Q: The target is a DinB family protein from Mucilaginibacter.

Target sequence: MKAELIAQYKAGLKMLADVVEKCPGSLWANNEYESAYWRIAYHALFYTSFYLAGSPDVFIPWEKHRLNYNFMGPVAHDNQPIVVTDIYTKAEILAYTETIANSLESQVEDTKYNELCGFNWVPLSRFGLHLYTIRHLQHHVGQLTERLHQVGIKGVKWER

Starting binder: RLLELIKALEDLASKSSNFDDAGAYLWELKKEVKSGDLSDEEIAKKIKKAAEKIEETTGDKHDY

Structure prediction before any mutation:
Amino acid sequence: MKAELIAQYKAGLKMLADVVEKCPGSLWANNEYESAYWRIAYHALFYTSFYLAGSPDVFIPWEKHRLNYNFMGPVAHDNQPIVVTDIYTKAEILAYTETIANSLESQVEDTKYNELCGFNWVPLSRFGLHLYTIRHLQHHVGQLTERLHQVGIKGVKWER
Amino acid sequence: RLLELIKALEDLASKSSNFDDAGAYLWELKKEVKSGDLSDEEIAKKIKKAAEKIEETTGDKHDY
Repeated sequence: MKAELIAQYKAGLKMLADVVEKCPGSLWANNEYESAYWRIAYHALFYTSFYLAGSPDVFIPWEKHRLNYNFMGPVAHDNQPIVVTDIYTKAEILAYTETIANSLESQVEDTKYNELCGFNWVPLSRFGLHLYTIRHLQHHVGQLTERLHQVGIKGVKWER
Repeated sequence: RLLELIKALEDLASKSSNFDDAGAYLWELKKEVKSGDLSDEEIAKKIKKAAEKIEETTGDKHDY
């Protein structure tokens, strides 16, 4: 199961990298959307990394993580506006994607799949959390793929 | 006491339609409690607002 999970994580991360690379500069931070392209990409990567850590207590956020940047909407969970002062560049997002991909071998354990996961707000087994996390990542890849299609960009490489 | 309140909210957050964001926000609040960078009053205020947001997005609150 470990090898198949790692393969599916890698497939999702490669597709995320592809949609990031294909994004035109005018779309990357376009604020006509509720959530900018770069925010959706970061949101997907943040939760992939977060849940891969196995519990919130051992999670070490990305060194460039900024407070509330993992949320997509206009407000944080205290209803305060999210203030975005600096955006992440494509190069930064691609480097983060690669960092997560390189961590998969050490973070996807091959035991305890039937145990409850380490996140109290996620009522899933450890195996269920892996499946959820891959599904969540691919969901956002799909959102970004559709934004590319809307501006006439096609050919996002399908990974199996 | 503050950590106990956050833990109770983590359990309730599982029912939120936005449980990922609720959980991540509560993870950040736990770090604030442990670091001591914010006063207990500031953190309690954030906990109250997070509880209201979780309640607002709970599926059980929307059965009609």

A: All structures and effects on binding described here come from computation, not measurement.

Q: The first mutant is W27->D, in the binder's second helix. The tryptophan lies against target F46, F50, P56, F59 and P61 and hydrogen-bonds to the backbone of P56. What happens?

A: A large predicted loss, so the starting binder remains the reference. Aspartate touches only target P56 and W121, and the salt bridge from binder K30 to target D57 disappears. A small, charged side chain probably cannot replace a broad ring among aromatics and prolines.

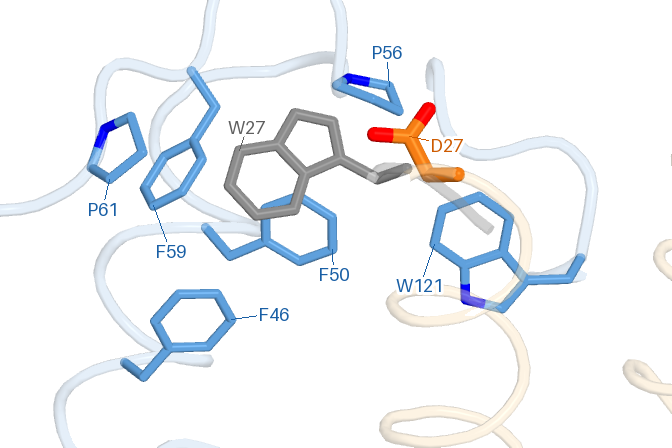
W27->D beside target F46, F50, P56, F59, P61 and W121, with the old side chain gray, the new one orange and target residues blue. Here and below, any dashes link polar atoms that lie close in one sampled model; the text follows the consensus of the predictions, so the two can differ.

Q: What about K7->E, in the first helix, where lysine just grazes target N120?

A: The predicted effect is neutral, and the reference stays. Glutamate finds no lasting contact, suggesting that charge here matters little. Binder K30 again loses its salt bridge, at no evident cost.

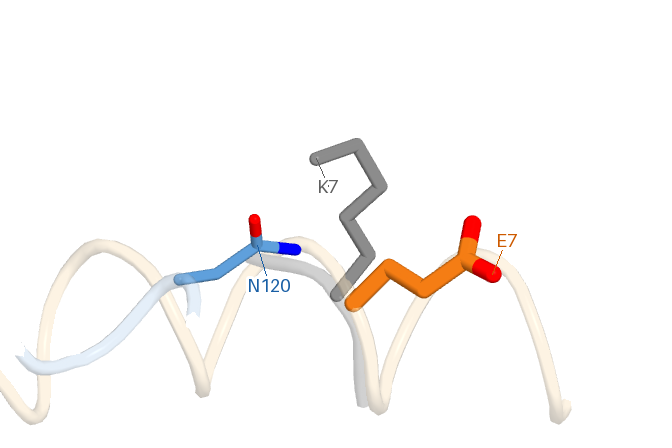
K7->E near target N120.

Q: Binder Y25, in the second helix, rests against target F71, H77 and D78 and hydrogen-bonds to D78. How does Y25->F fare?

A: It brings a predicted gain and becomes the reference. Phenylalanine keeps the same neighbors without the hydrogen bond. The ring seems to be what counts, and the hydroxyl may not repay the cost of shedding its water.

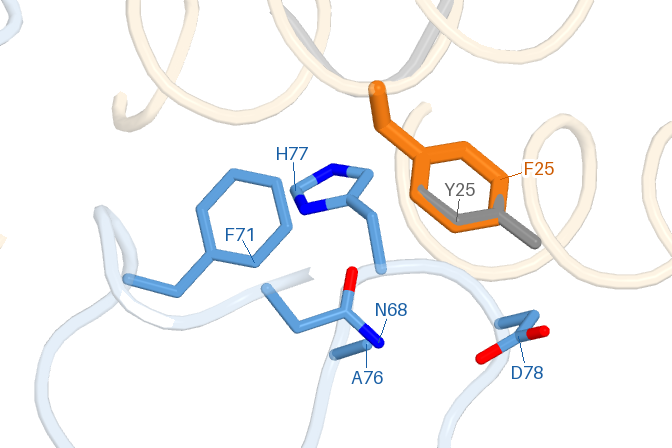
Y25->F with target N68, F71, A76, H77 and D78.

Q: On the same helix, D21 hydrogen-bonds to target Y47 and touches F71. What does D21->N do?

A: The predicted effect is negative, so aspartate stays. Asparagine makes the same contacts, which leaves the loss unexplained, though a charged carboxylate may accept the tyrosine's hydrogen bond better than a neutral amide.

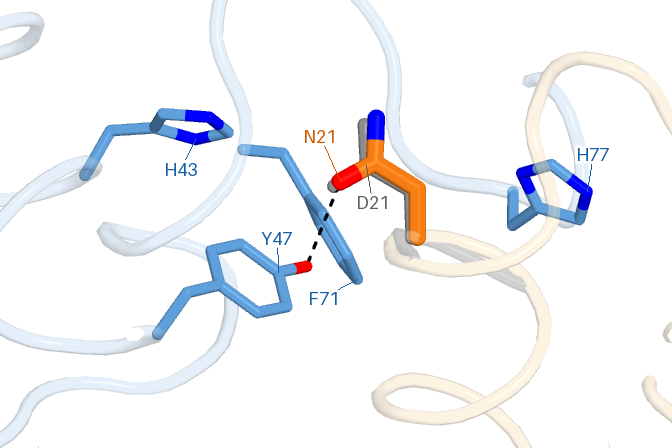
D21->N with target H43, Y47, F71 and H77.

Q: And D21->T, replacing that same partner of target Y47 and F71?

A: Here the predicted loss is large, and it too is dropped. Threonine touches target F71 and H77 but makes no hydrogen bond to Y47. Both results fit a need for that bond, preferably from a carboxylate.

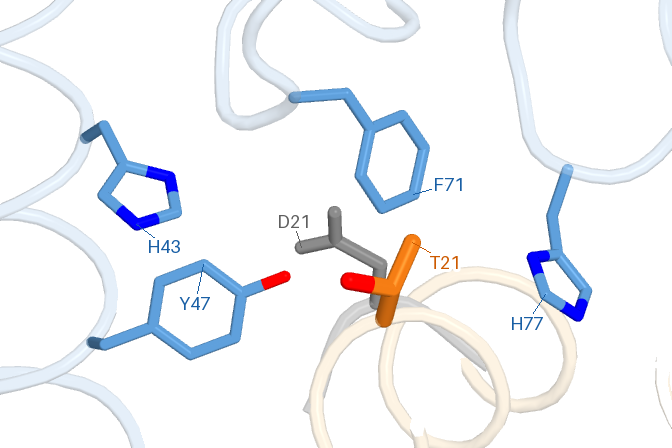
D21->T with target H43, Y47, F71 and H77.

Q: The next mutant pairs G23->F with K49->T. The glycine, in the second helix, brushes target W121, and the lysine, in the third, leans on target D78. What is the result?

A: The pair is set aside after a large predicted loss. The binder cannot be placed reliably on the target, so there are no new contacts to interpret, and this mutant cannot separate the two changes.

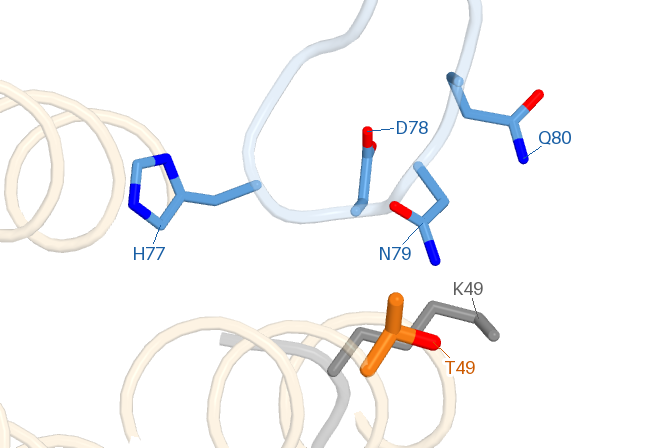
K49->T with target H77, D78, N79 and Q80.

Q: In the first helix, D11 has only a glancing contact with target N120. What comes of D11->F?

A: A predicted gain, making this the new reference. Phenylalanine settles against target N120, probably offering more surface to bury than the short, charged aspartate.

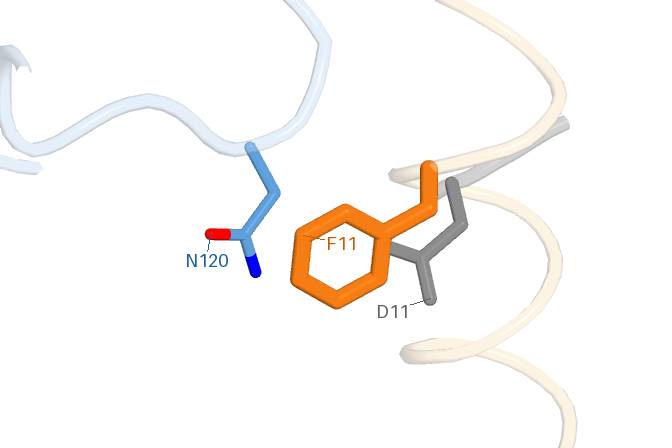
D11->F beside target N120.

Q: Does K48->R matter, at a third-helix position with no lasting target contact?

A: The prediction is essentially unchanged, and lysine stays. Arginine keeps the positive charge and likewise finds no partner on the target.

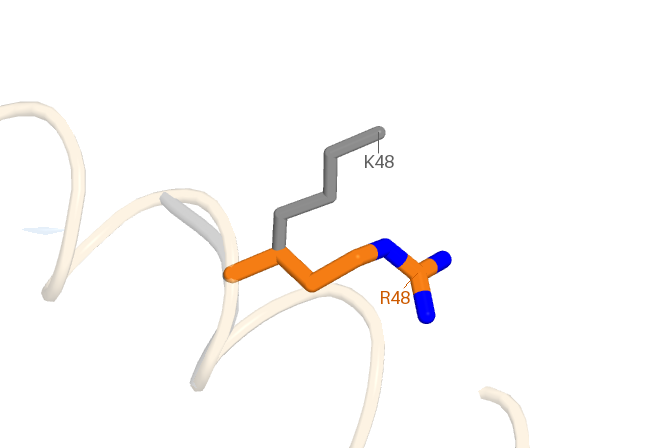
K48->R, with no target residue close enough to draw.

Q: Now take S14->A with A50->S. In the first helix, S14 touches target W121 and P123; in the third, A50 shares a backbone-to-backbone hydrogen bond with target H77. How do they do?

A: Their predicted effect is positive, and both enter the reference. A14 keeps the same neighbors, and S50 hydrogen-bonds to target H77. Nearby contacts shift, with binder A24 trading target F71 for F46. Alanine may suit the helix and its nonpolar neighbors, and serine the polar histidine, but neither change can be credited alone.

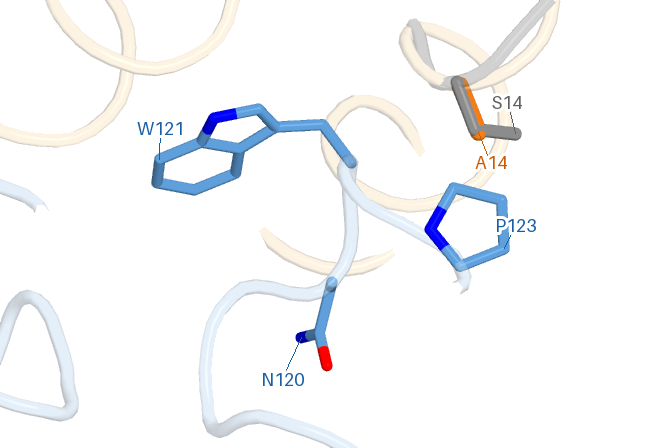
S14->A with target N120, W121 and P123.

Q: What about E4->D with A22->F? E4, in the first helix, has no lasting target contact, while A22, in the second, touches target H77.

A: Together they give a predicted loss and are not kept. D4 stays out of contact and F22 still meets target H77, but binder S50 loses its hydrogen bond to that histidine. The ring may crowd H77, although aspartate could also weaken the first helix.

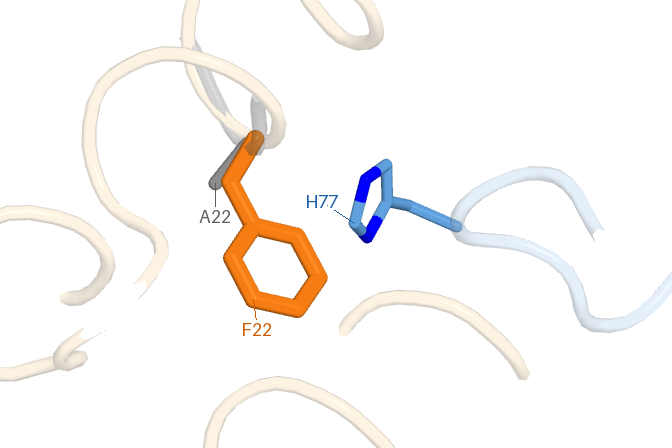
A22->F beside target H77.

Q: A22->R comes with A24->V, both in the second helix. A22 touches target H77, and A24 sits against target F46 and Y47. What follows?

A: The predicted effect is strongly negative, so both alanines stay. R22 hydrogen-bonds to target H77, and V24 additionally reaches F50 and F71. However, binder F25, W27 and E28 lose touch with target F71, F46 and L67, respectively. Extra bulk at either position may push the helix out of its seat.

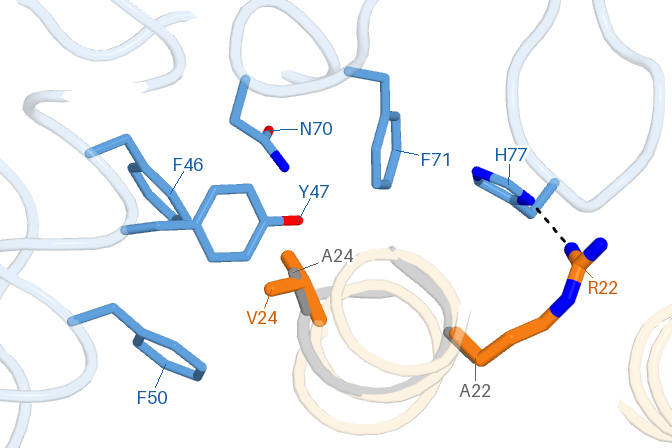
A24->V and A22->R with target F46, Y47, F50, N70, F71 and H77.

Q: Binder E10, in the first helix, hydrogen-bonds to target N120 and lies along W121. What does E10->M give?

A: A large predicted loss, leaving the reference as it is. Methionine still meets target W121 but loses the hydrogen bond, and binder A14 parts from target P123. The polar tip of glutamate probably helps anchor this helix.

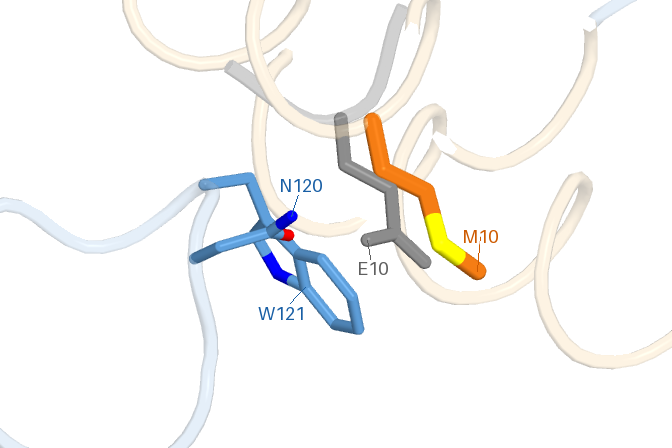
E10->M with target N120 and W121.

Q: F19, early in the second helix, contacts target V122 and Y132. How does F19->W compare?

A: There is no appreciable predicted change, so phenylalanine stays. Tryptophan hydrogen-bonds to target Y132 and exchanges V122 for W121 and P123. The new contacts may simply offset the lost one.

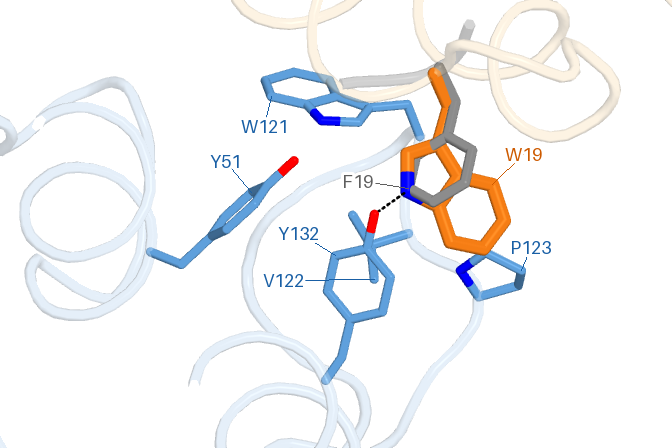
F19->W with target Y51, W121, V122, P123 and Y132.

Q: What does G23->F do alone? In the current reference, the glycine skims target F50 and W121.

A: It causes a large predicted loss and is discarded. The ring reaches target V122, but binder F19 loses that contact, E10 loses its bond to target N120, and A14 leaves target P123. There seems to be too little room for a ring, which could also account for the earlier result with K49->T.

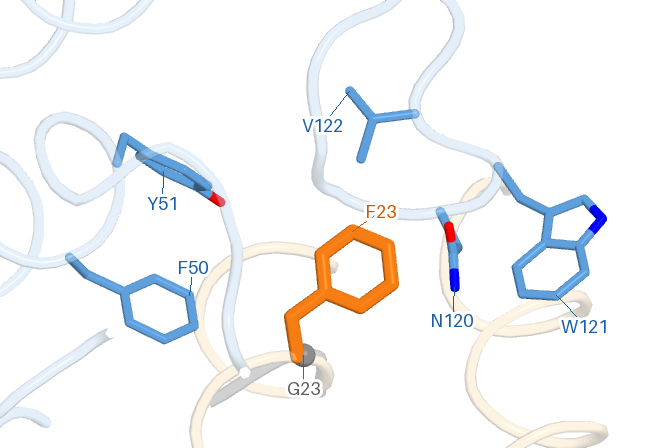
G23->F with target F50, Y51, N120, W121 and V122.

Q: Consider F25->L with K53->R. F25 lies against target F71, H77 and D78, while K53, in the third helix, touches target H77 and hydrogen-bonds to N79. What is the outcome?

A: The predicted effect is negative, and the reference holds. Both new residues keep those partners, and R53 adds a hydrogen bond to the backbone of target A76, but binder S50 loses its bond to target H77. Leucine may fit less well than a flat ring, or arginine may disturb the target loop.

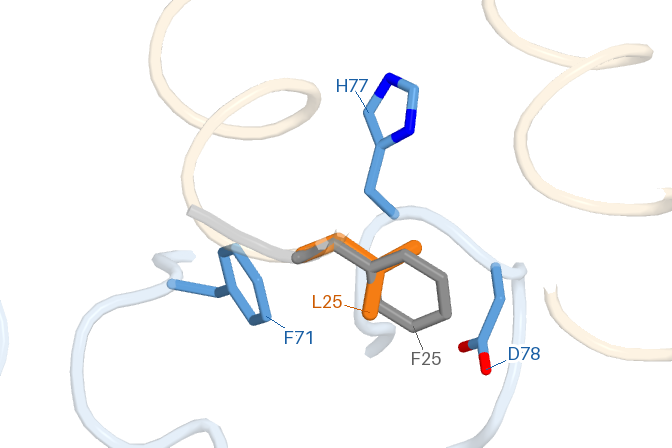
F25->L with target F71, H77 and D78.

Q: And E28->A with S50->V? E28, in the second helix, touches target L67, and S50 hydrogen-bonds to target H77.

A: The predicted effect is about neutral, so neither is adopted. A28 hardly reaches target L67, and V50 rests against H77 without a hydrogen bond. Neither original contact looks essential, though opposing effects could cancel.

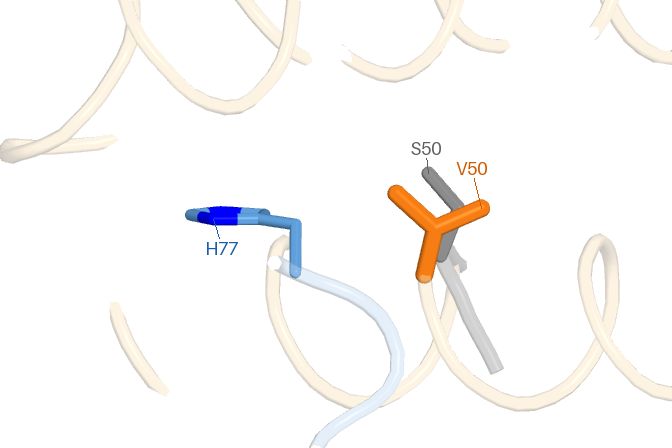
S50->V beside target H77.

Q: Which design is best overall?

A: The reference carrying Y25->F, D11->F, S14->A and A50->S. It shows a large predicted gain over the start, and its interface is modelled with confidence.

Final binder: RLLELIKALEFLAAKSSNFDDAGAFLWELKKEVKSGDLSDEEIAKKIKKSAEKIEETTGDKHDY

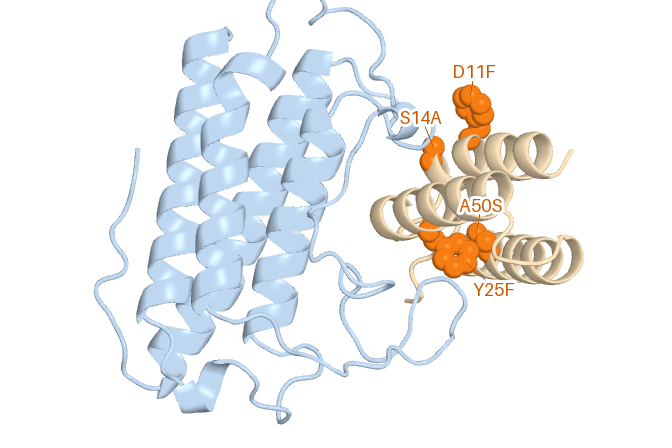
The final complex, with the target pale blue, the binder pale orange and side chains that differ from the start as orange spheres.

Q: What does this target want from a binder?

A: The predictions favor an interface centered on the binder's second helix: tryptophan at 27 against the target's aromatics and prolines, aspartate at 21 bonding to target Y47, and phenylalanine at 25 against target F71, H77 and D78. Position 19 accepts phenylalanine or tryptophan. Binder D20 hydrogen-bonds to target Y47, Y51 and Y132, but its importance is untested.

On the first helix, they favor glutamate at 10 and phenylalanine at 11, both meeting target N120. Alanine at 14 and serine at 50 are favored as a pair, while the swaps at 7 and 48 make little difference.

The predictions argue against a small, charged residue at 27, losing the carboxylate at 10 or 21, and bulk at 23. Small residues also look safer at 22 and 24, though that evidence comes only from paired changes.